How does a binder grip a surface where oily side chains sit right beside charged ones? That was the problem posed by this largely helical site on a YbaB/EbfC family DNA-binding protein from Cytophagaceae, where isoleucines and leucines mingled with lysine, arginines and glutamates. Every structure and outcome here was computed, and none was measured.

The target had this sequence: MQTQTIEGIKSQLENFRSNLIEEFQDANQRVKLKINGHFKIIELKVPDDLRTEEIERIVPELFTKAIESIGNRIRQKLEEMQTVPN

The starting binder was this nanobody: QVQLQESGGGLVQPGGSLRLSCAASGLTNDFYIMGWFRQAPGKEREFVAMILLGVGAKDYADSVKGRFTISRDNGKNTVYLQMDSLKPEDTAVYYCAAEDLLLSVLLGRRPHYSWGQGTQVTVSS

Modelled complex:
């Protein structure tokens, strides 16, 4: 375990991203977004009784939240790989 | 924008030592890969040594293992290459290189190195 190769770390990150799937909802839990570690939308559910201006506000906010969350998960995975913490 | 400044090159006799430094500015996160490539006259640029900042993993070319040591300061701004037991075949221009590993992963892009201007190392009697 002492010395990891850089290529090994890149492989672990790719495996992590390939298996990462996350779900996100807006504050009122009406819109649901499922997205993977490659930032591909797997599912977007929007109720049919939302007004156009609500959709145009909520969906961009939810997508932004999801991108930031996935990015943070990848960063946290790298932080876990530190060979000598301190 | 990442900027890299090499120093420490020079003329040295076979068996001698040199220490190269690369000072980096403009790093935007803790997970850059930094290190060294070299290019001898009439040859293609070749990998020498790399270190993944934030993690500490290191890789070396087979031709320099046991003779060269890559390291960093605790501030993560400067990377060093200690070159011992130098041989005439180590003569080359040595280039510092840096890649933002975190950004490359997030964008899904192939690695792009930022490059220094190079420092000449000459090993000759």
């Amino acid at each position: 375990m002492q010395t990891q190769t850089i290529e090994g770390i890149k492989s672990q990150l790719e495996n992590f991203r390939s298996n990462l799937i996350e779900e996100f909802q807006d504050a009122n839990q009406r819109v649901k977004l499922k997205i993977n570690g490659h930032f591909k939308i797997i599912e977007l559910k929007v109720p049919d009784d939302l007004r156009t201006e609500e959709i145009e506000r909520i969906v961009p906010e939810l997508f932004t939240k999801a991108i930031e969350s996935i990015g943070n998960r990848i960063r946290q995975k790298l932080e876990e790989m530190q060979t000598v913490p301190n | 924008q990442v900027q890299l400044q090499e120093s420490g090159g020079g003329l040295v006799q076979p068996g001698g030592s040199l220490r190269l430094s690369c000072a980096a500015s403009g790093l935007t996160n803790d997970f850059y890969i930094m290190g060294w490539f070299r290019q001898a006259p009439g040859k293609e640029r070749e990998f020498v040594a790399m270190i993944l900042l934030g993690v500490g993993a290191k890789d070396y070319a087979d031709s320099v293992k046991g003779r060269f040591t890559i390291s960093r300061d605790n501030g993560k701004n400067t990377v060093y290459l200690q070159m011992d037991s130098l041989k005439p075949e180590d003569t080359a221009v040595y280039y510092c290189a840096a890649e933002d590993l975190l950004l490359s992963v997030l964008l899904g892009r192939r690695p792009h190195y930022s490059w220094g201007q190079g420092t000449q190392v000459t090993v000759s009697s």

Numbering ran sequentially along each chain, with no antibody scheme. At the outset, the binder's CDR1 loop reached target Ile6, Leu78 and Glu79. CDR2 lay against Ile6, Ile9, Met81 and their neighbors, while CDR3 stretched from Lys10 and Arg17 across to Phe39, Ile74 and Arg75.

The first trial combined I51F in CDR2 with E99D in CDR3. Binder Ile51 only grazed target Ile6, and Glu99 only grazed target Lys10. The pair was predicted to be advantageous and was carried forward. Phe51 still just brushed Ile6, and Asp99 had no lasting contact with the target, so the contacts did not explain the gain.

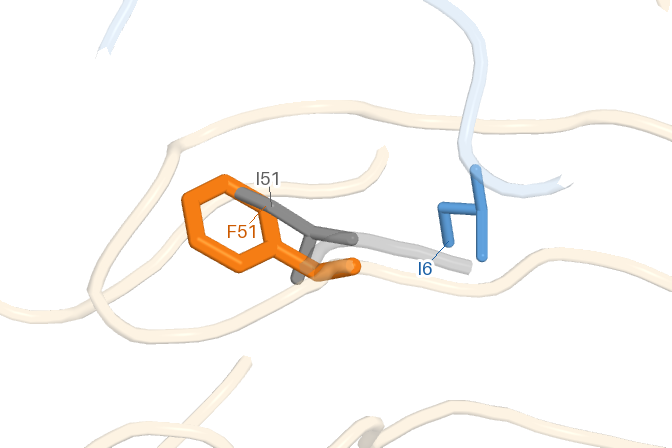
Mutation I51F beside target Ile6, with the old side chain in gray, the new one in orange and the target in blue. Only one of the repeated predictions is pictured each time, with dashes for its possible hydrogen bonds; the description keeps to bonds found in a majority of the models.

Next came G54S and V55Y, both in CDR2. Gly54 skimmed target Gln82, while Val55 nestled against target Ile9 and Met81 and shared a backbone hydrogen bond with Thr83. This trial was far inferior by the score, and both mutations were dropped. The complex could no longer be modelled with confidence. Perhaps tyrosine was too large for the valine's space, although the two changes were not separated.

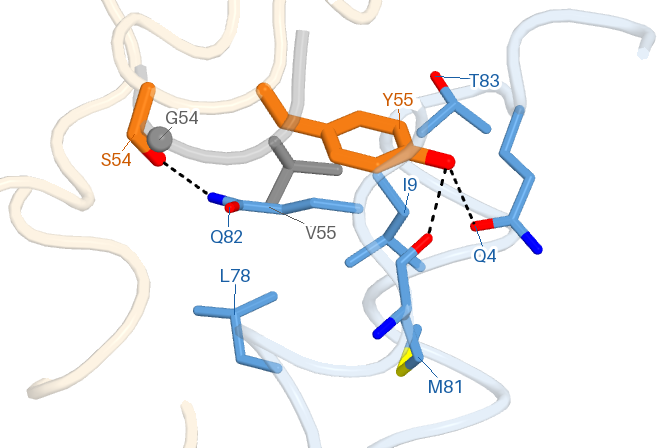
Mutations V55Y and G54S, shown with target Gln4, Ile9, Leu78, Met81, Gln82 and Thr83.

The third trial, A57F, changed a CDR2 alanine that rested on target Thr5 and Ile6. It was predicted to be severely damaging, and alanine stayed. Again no reliable binding arrangement emerged. The likely reason was crowding, since a gap that suits a methyl group may have no room for a phenyl ring.

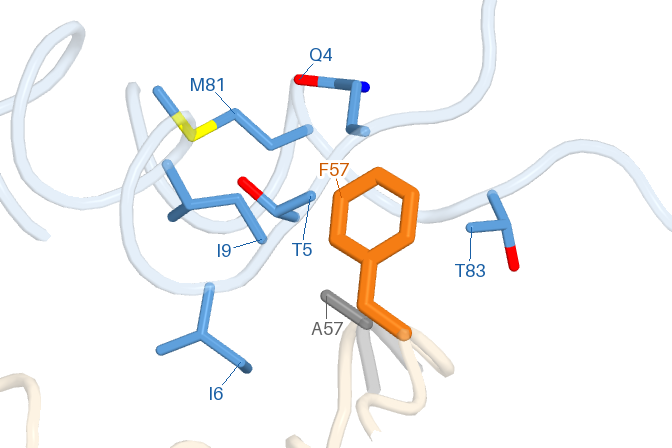
Mutation A57F, with target residues including Gln4, Thr5 and Ile6.

G54S then returned, paired with L106I in CDR3. Gly54 lay at the fringe of target Gln82, and Leu106 leaned on target Phe39 and Ile74. The combination was predicted to be tolerated, with no real gain, and was not adopted. Ser54 settled against Gln82 and Ile106 added target Gly71, but binder Val55 lost its backbone pairing with Thr83, so gains and losses may have cancelled. That serine could be accommodated here pointed to V55Y as the earlier culprit.

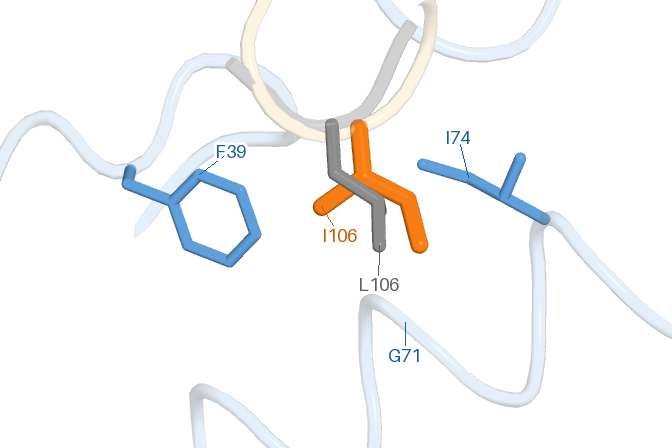
Mutation L106I among target Phe39, Gly71 and Ile74.

The fifth trial joined G54Y with G108D in CDR3. These glycines made only glancing contact, with target Gln82 and Arg17 respectively. Together the mutations were expected to enhance affinity, and both entered the best design so far. Tyr54 lay against target Glu79 and Gln82. Asp108 formed a salt bridge with Arg17 and a hydrogen bond to target His38, although it sat near the like charge of Glu14. Either new side chain could have supplied the benefit.

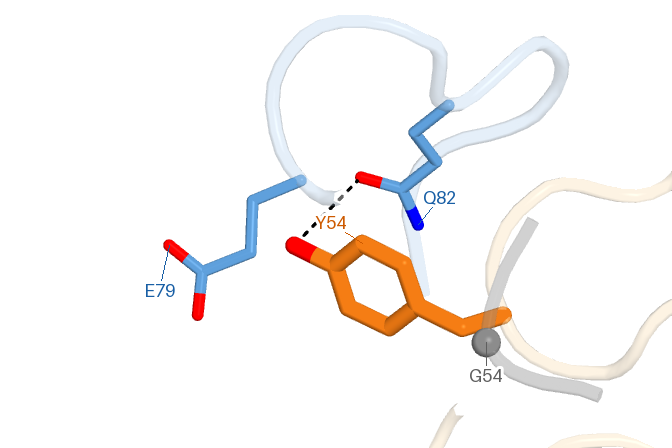
Mutation G54Y next to target Glu79 and Gln82.

What about G56Q in CDR2 with P111S in CDR3? Gly56 brushed target Thr83, and Pro111 brushed target Lys10. The pair was computed to be unfavorable and was set aside. Gln56 only skimmed target Gln82, Thr83 and Pro85, and Ser111 remained at the edge of Lys10. Glycine permits unusual backbone angles and proline restricts them, so replacing either may have disturbed a loop for little return.

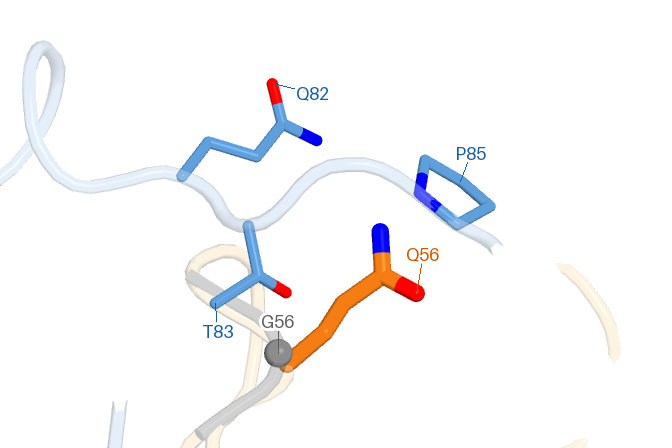
Mutation G56Q near target Gln82, Thr83 and Pro85.

The seventh trial made F51I and D108S. Phe51 hardly met target Ile6, whereas Asp108 engaged target Arg17 and His38. The result was inferior by the score, so both residues stayed. Ile51 was just as peripheral, and Ser108 offered a hydrogen bond to Arg17 but neither the salt bridge nor the link to His38. Losing the charge was a plausible cause, though the reversal at position 51 could also have contributed.

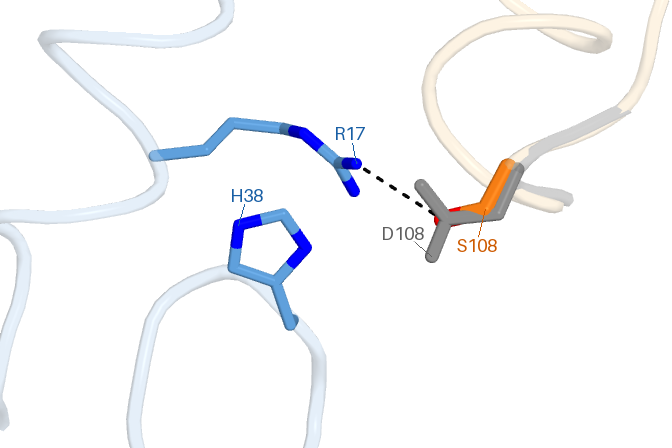
Mutation D108S with target Arg17 and His38.

P111F was then tried alone, at the proline that grazed target Lys10. It was predicted to be harmful and was discarded. Phe111 did press against Lys10, but binder Leu101 gave up that lysine and met target Leu78, and Asp108 lost its hydrogen bond to His38. Despite some added contacts elsewhere, the ring seemed to rearrange CDR3 at a cost. Both substitutions at this position were consistent with proline supporting the loop's shape.

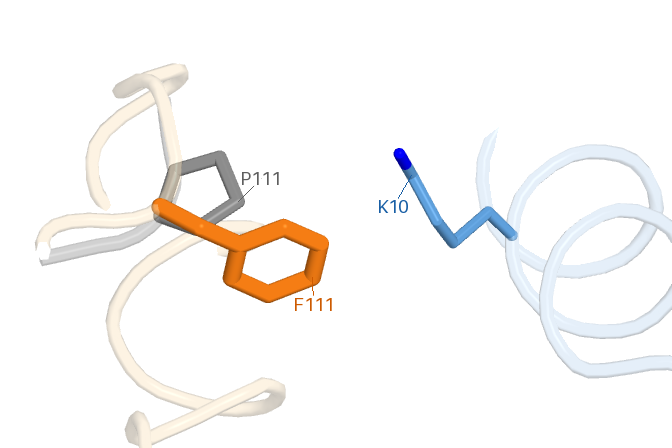
Mutation P111F beside target Lys10.

In the ninth trial, D59S accompanied D108E. Asp59 in CDR2 rested on target Ile6 and hydrogen-bonded to its backbone, close to the negative charge of Glu7, while Asp108 held target Arg17 and His38. The changes were predicted to be harmless but brought no advance, and neither was kept. Ser59 preserved the Ile6 interactions and added a hydrogen bond to Glu7. Glu108 retained the salt bridge and the His38 bond. Presumably each replacement did much the same job as its predecessor.

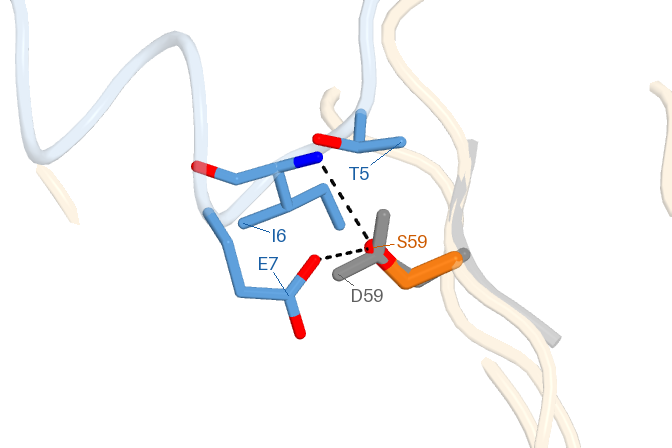
Mutation D59S alongside target Thr5, Ile6 and Glu7.

Then came L101F, at a CDR3 leucine that lay against target Lys10. This mutation was computed to be favorable and was retained. Phe101 kept Lys10 and extended to target Ile9, Leu13 and Leu78, while binder Met50 and Val105 gained packing against Ile6 and Leu13 respectively. Here the credit belonged to a single change. The broad ring probably filled a hydrophobic space between the target's helices more completely than leucine had.

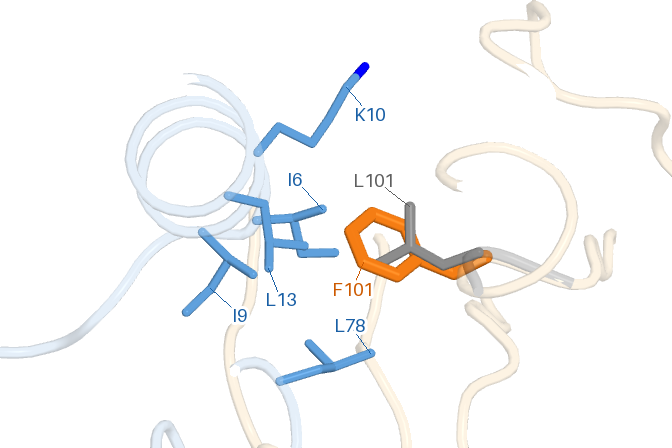
Mutation L101F among target Ile6, Ile9, Lys10, Leu13 and Leu78.

The eleventh trial combined Y54G and D108G. Tyr54 covered target Glu79 and Gln82, with a backbone hydrogen bond to the latter, and Asp108 still reached target Arg17 and His38. Restoring the glycines was expected to reduce affinity, and the best design so far stood. Gly54 merely skimmed Gln82, and Gly108 made no stable contact. The tyrosine and aspartate thus still mattered as a pair, but their separate shares remained unknown.

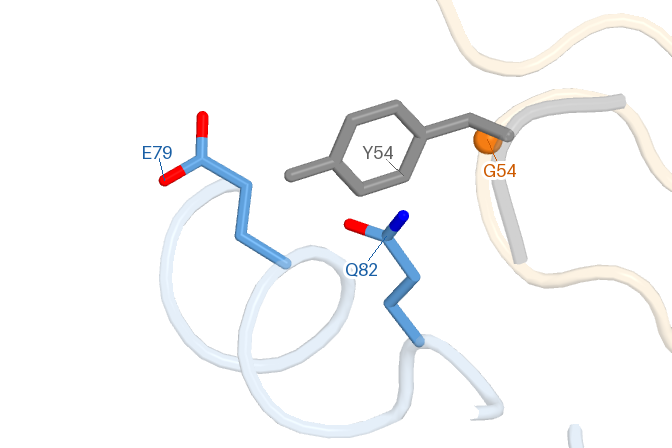
Mutation Y54G with target Glu79 and Gln82.

The next trial introduced F31Y in CDR1 and L106Y in CDR3. Phe31 sat on target Leu78 and Glu79, and Leu106 on target Phe39 and Ile74. This design was superior by the score, and both tyrosines were carried forward. Tyr31 added packing against target Arg75 and a hydrogen bond to Glu79. Tyr106 reached target Gly71 and hydrogen-bonded to its backbone. Each kept the old packing while gaining a polar partner, a likely source of the joint improvement.

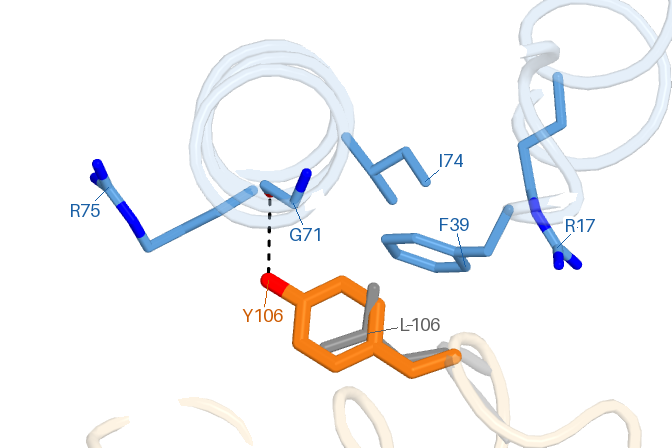
Mutation L106Y amid target Arg17, Phe39, Gly71, Ile74 and Arg75.

D59V and Y106L followed. Asp59 was hydrogen-bonded to the target backbone at Ile6, and Tyr106 to the backbone at Gly71, beside Phe39 and Ile74. The pair was predicted to be very harmful and was rejected. Val59 still touched Ile6, and Leu106 still touched Phe39 and Ile74, but both of those hydrogen bonds vanished. A new backbone bond from Leu106 to target Arg17 apparently did not compensate. The penalty could not be assigned to either mutation alone.

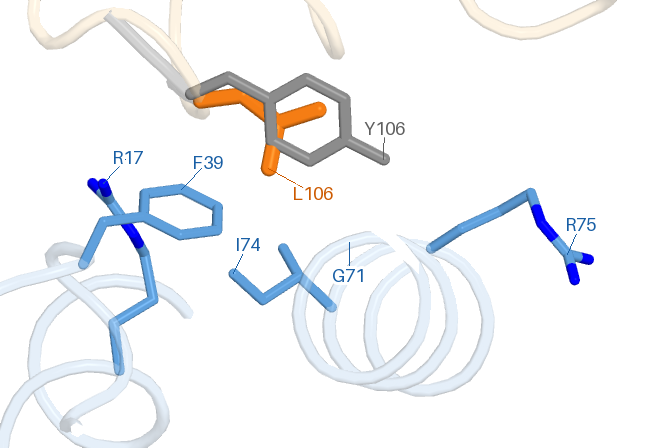
Mutation Y106L amid target Arg17, Phe39, Gly71, Ile74 and Arg75.

The fourteenth trial was F51D, at the phenylalanine that scarcely reached target Ile6. It was predicted to be damaging, and Phe51 remained. Asp51 had the same faint contact, and binder Asp108 even recovered a hydrogen bond to His38 that had lapsed, so the interface offered no explanation. One inference was that this position supported the nanobody's own fold, where a charge would be costly.

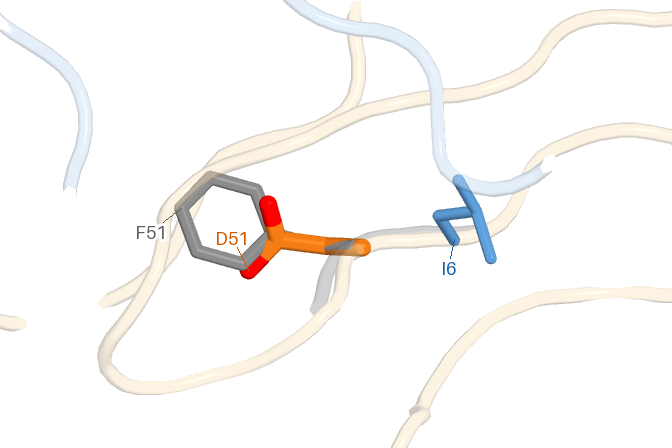
Mutation F51D near target Ile6.

Y106R replaced the tyrosine that lay against target Phe39, Gly71 and Ile74. Arginine was computed to be unfavorable there and was not kept. It preserved the hydrogen bond to the Gly71 backbone, but lost Phe39 and Ile74 and brought its positive charge close to target Arg75. The hydrogen bond by itself therefore seemed insufficient, with lost packing, repulsion or both as the likely cost.

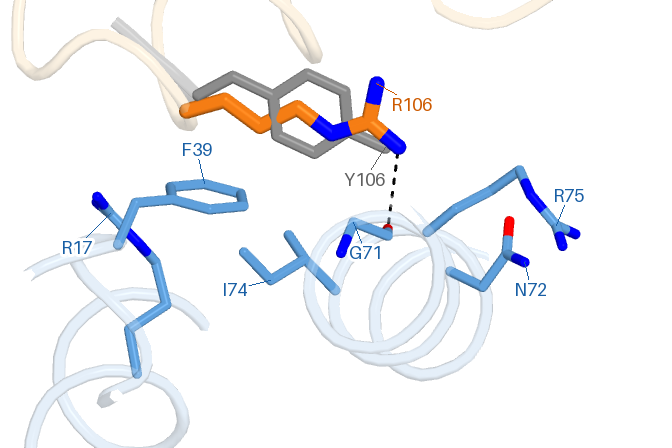
Mutation Y106R, with target residues including Phe39, Gly71, Ile74 and Arg75.

Y31K changed the tyrosine that rested on target Arg75, Leu78 and Glu79 and hydrogen-bonded to that glutamate. Lysine was predicted to be tolerated, leaving the design about level, and Tyr31 stayed. Lys31 lost Arg75 but still lay along Leu78 and Glu79, now forming a salt bridge with the latter. The ion pair may have made up for the missing ring.

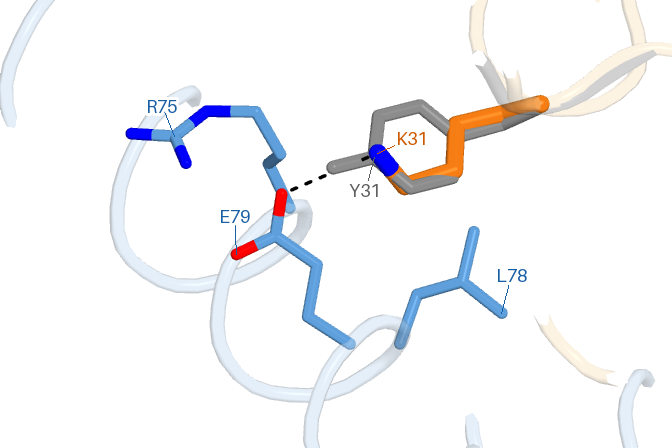
Mutation Y31K beside target Arg75, Leu78 and Glu79.

The best design overall was therefore the one from the twelfth trial, carrying F31Y, I51F, G54Y, E99D, L101F, L106Y and G108D. It was far superior to the start by the score, and its interface was predicted with confidence.

Its sequence was: QVQLQESGGGLVQPGGSLRLSCAASGLTNDYYIMGWFRQAPGKEREFVAMFLLYVGAKDYADSVKGRFTISRDNGKNTVYLQMDSLKPEDTAVYYCAADDFLLSVYLDRRPHYSWGQGTQVTVSS

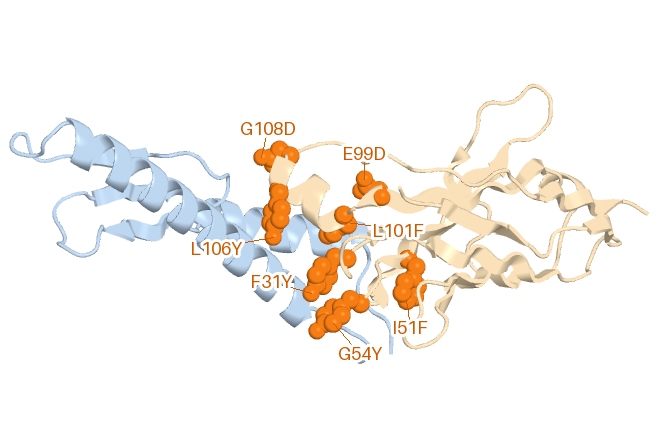
The whole final complex, with the target in pale blue, the binder in pale orange and the side chains that differ from the start as orange spheres.

So what did this target want from a binder? The predictions favored an aromatic ring at binder position 101, spanning target Ile9, Leu13 and Leu78, and a tyrosine at 106 that combined packing against Phe39 and Ile74 with a hydrogen bond to the target backbone. Around these they favored polar partners: tyrosine or lysine at 31 for target Glu79, aspartate or serine at 59 for the Ile6 backbone, and an acidic residue at 108 for Arg17 together with tyrosine at 54, though several of these were only tested in pairs. They also favored keeping position 51 hydrophobic and leaving Val55, Gly56, Ala57 and Pro111 alone. The changes to avoid, on these predictions, were bulky rings at 57, at 111 and probably at 55, an acid at 51, a positive charge at 106, and the joint loss of the hydrogen bonds from 59 and 106 to the target backbone.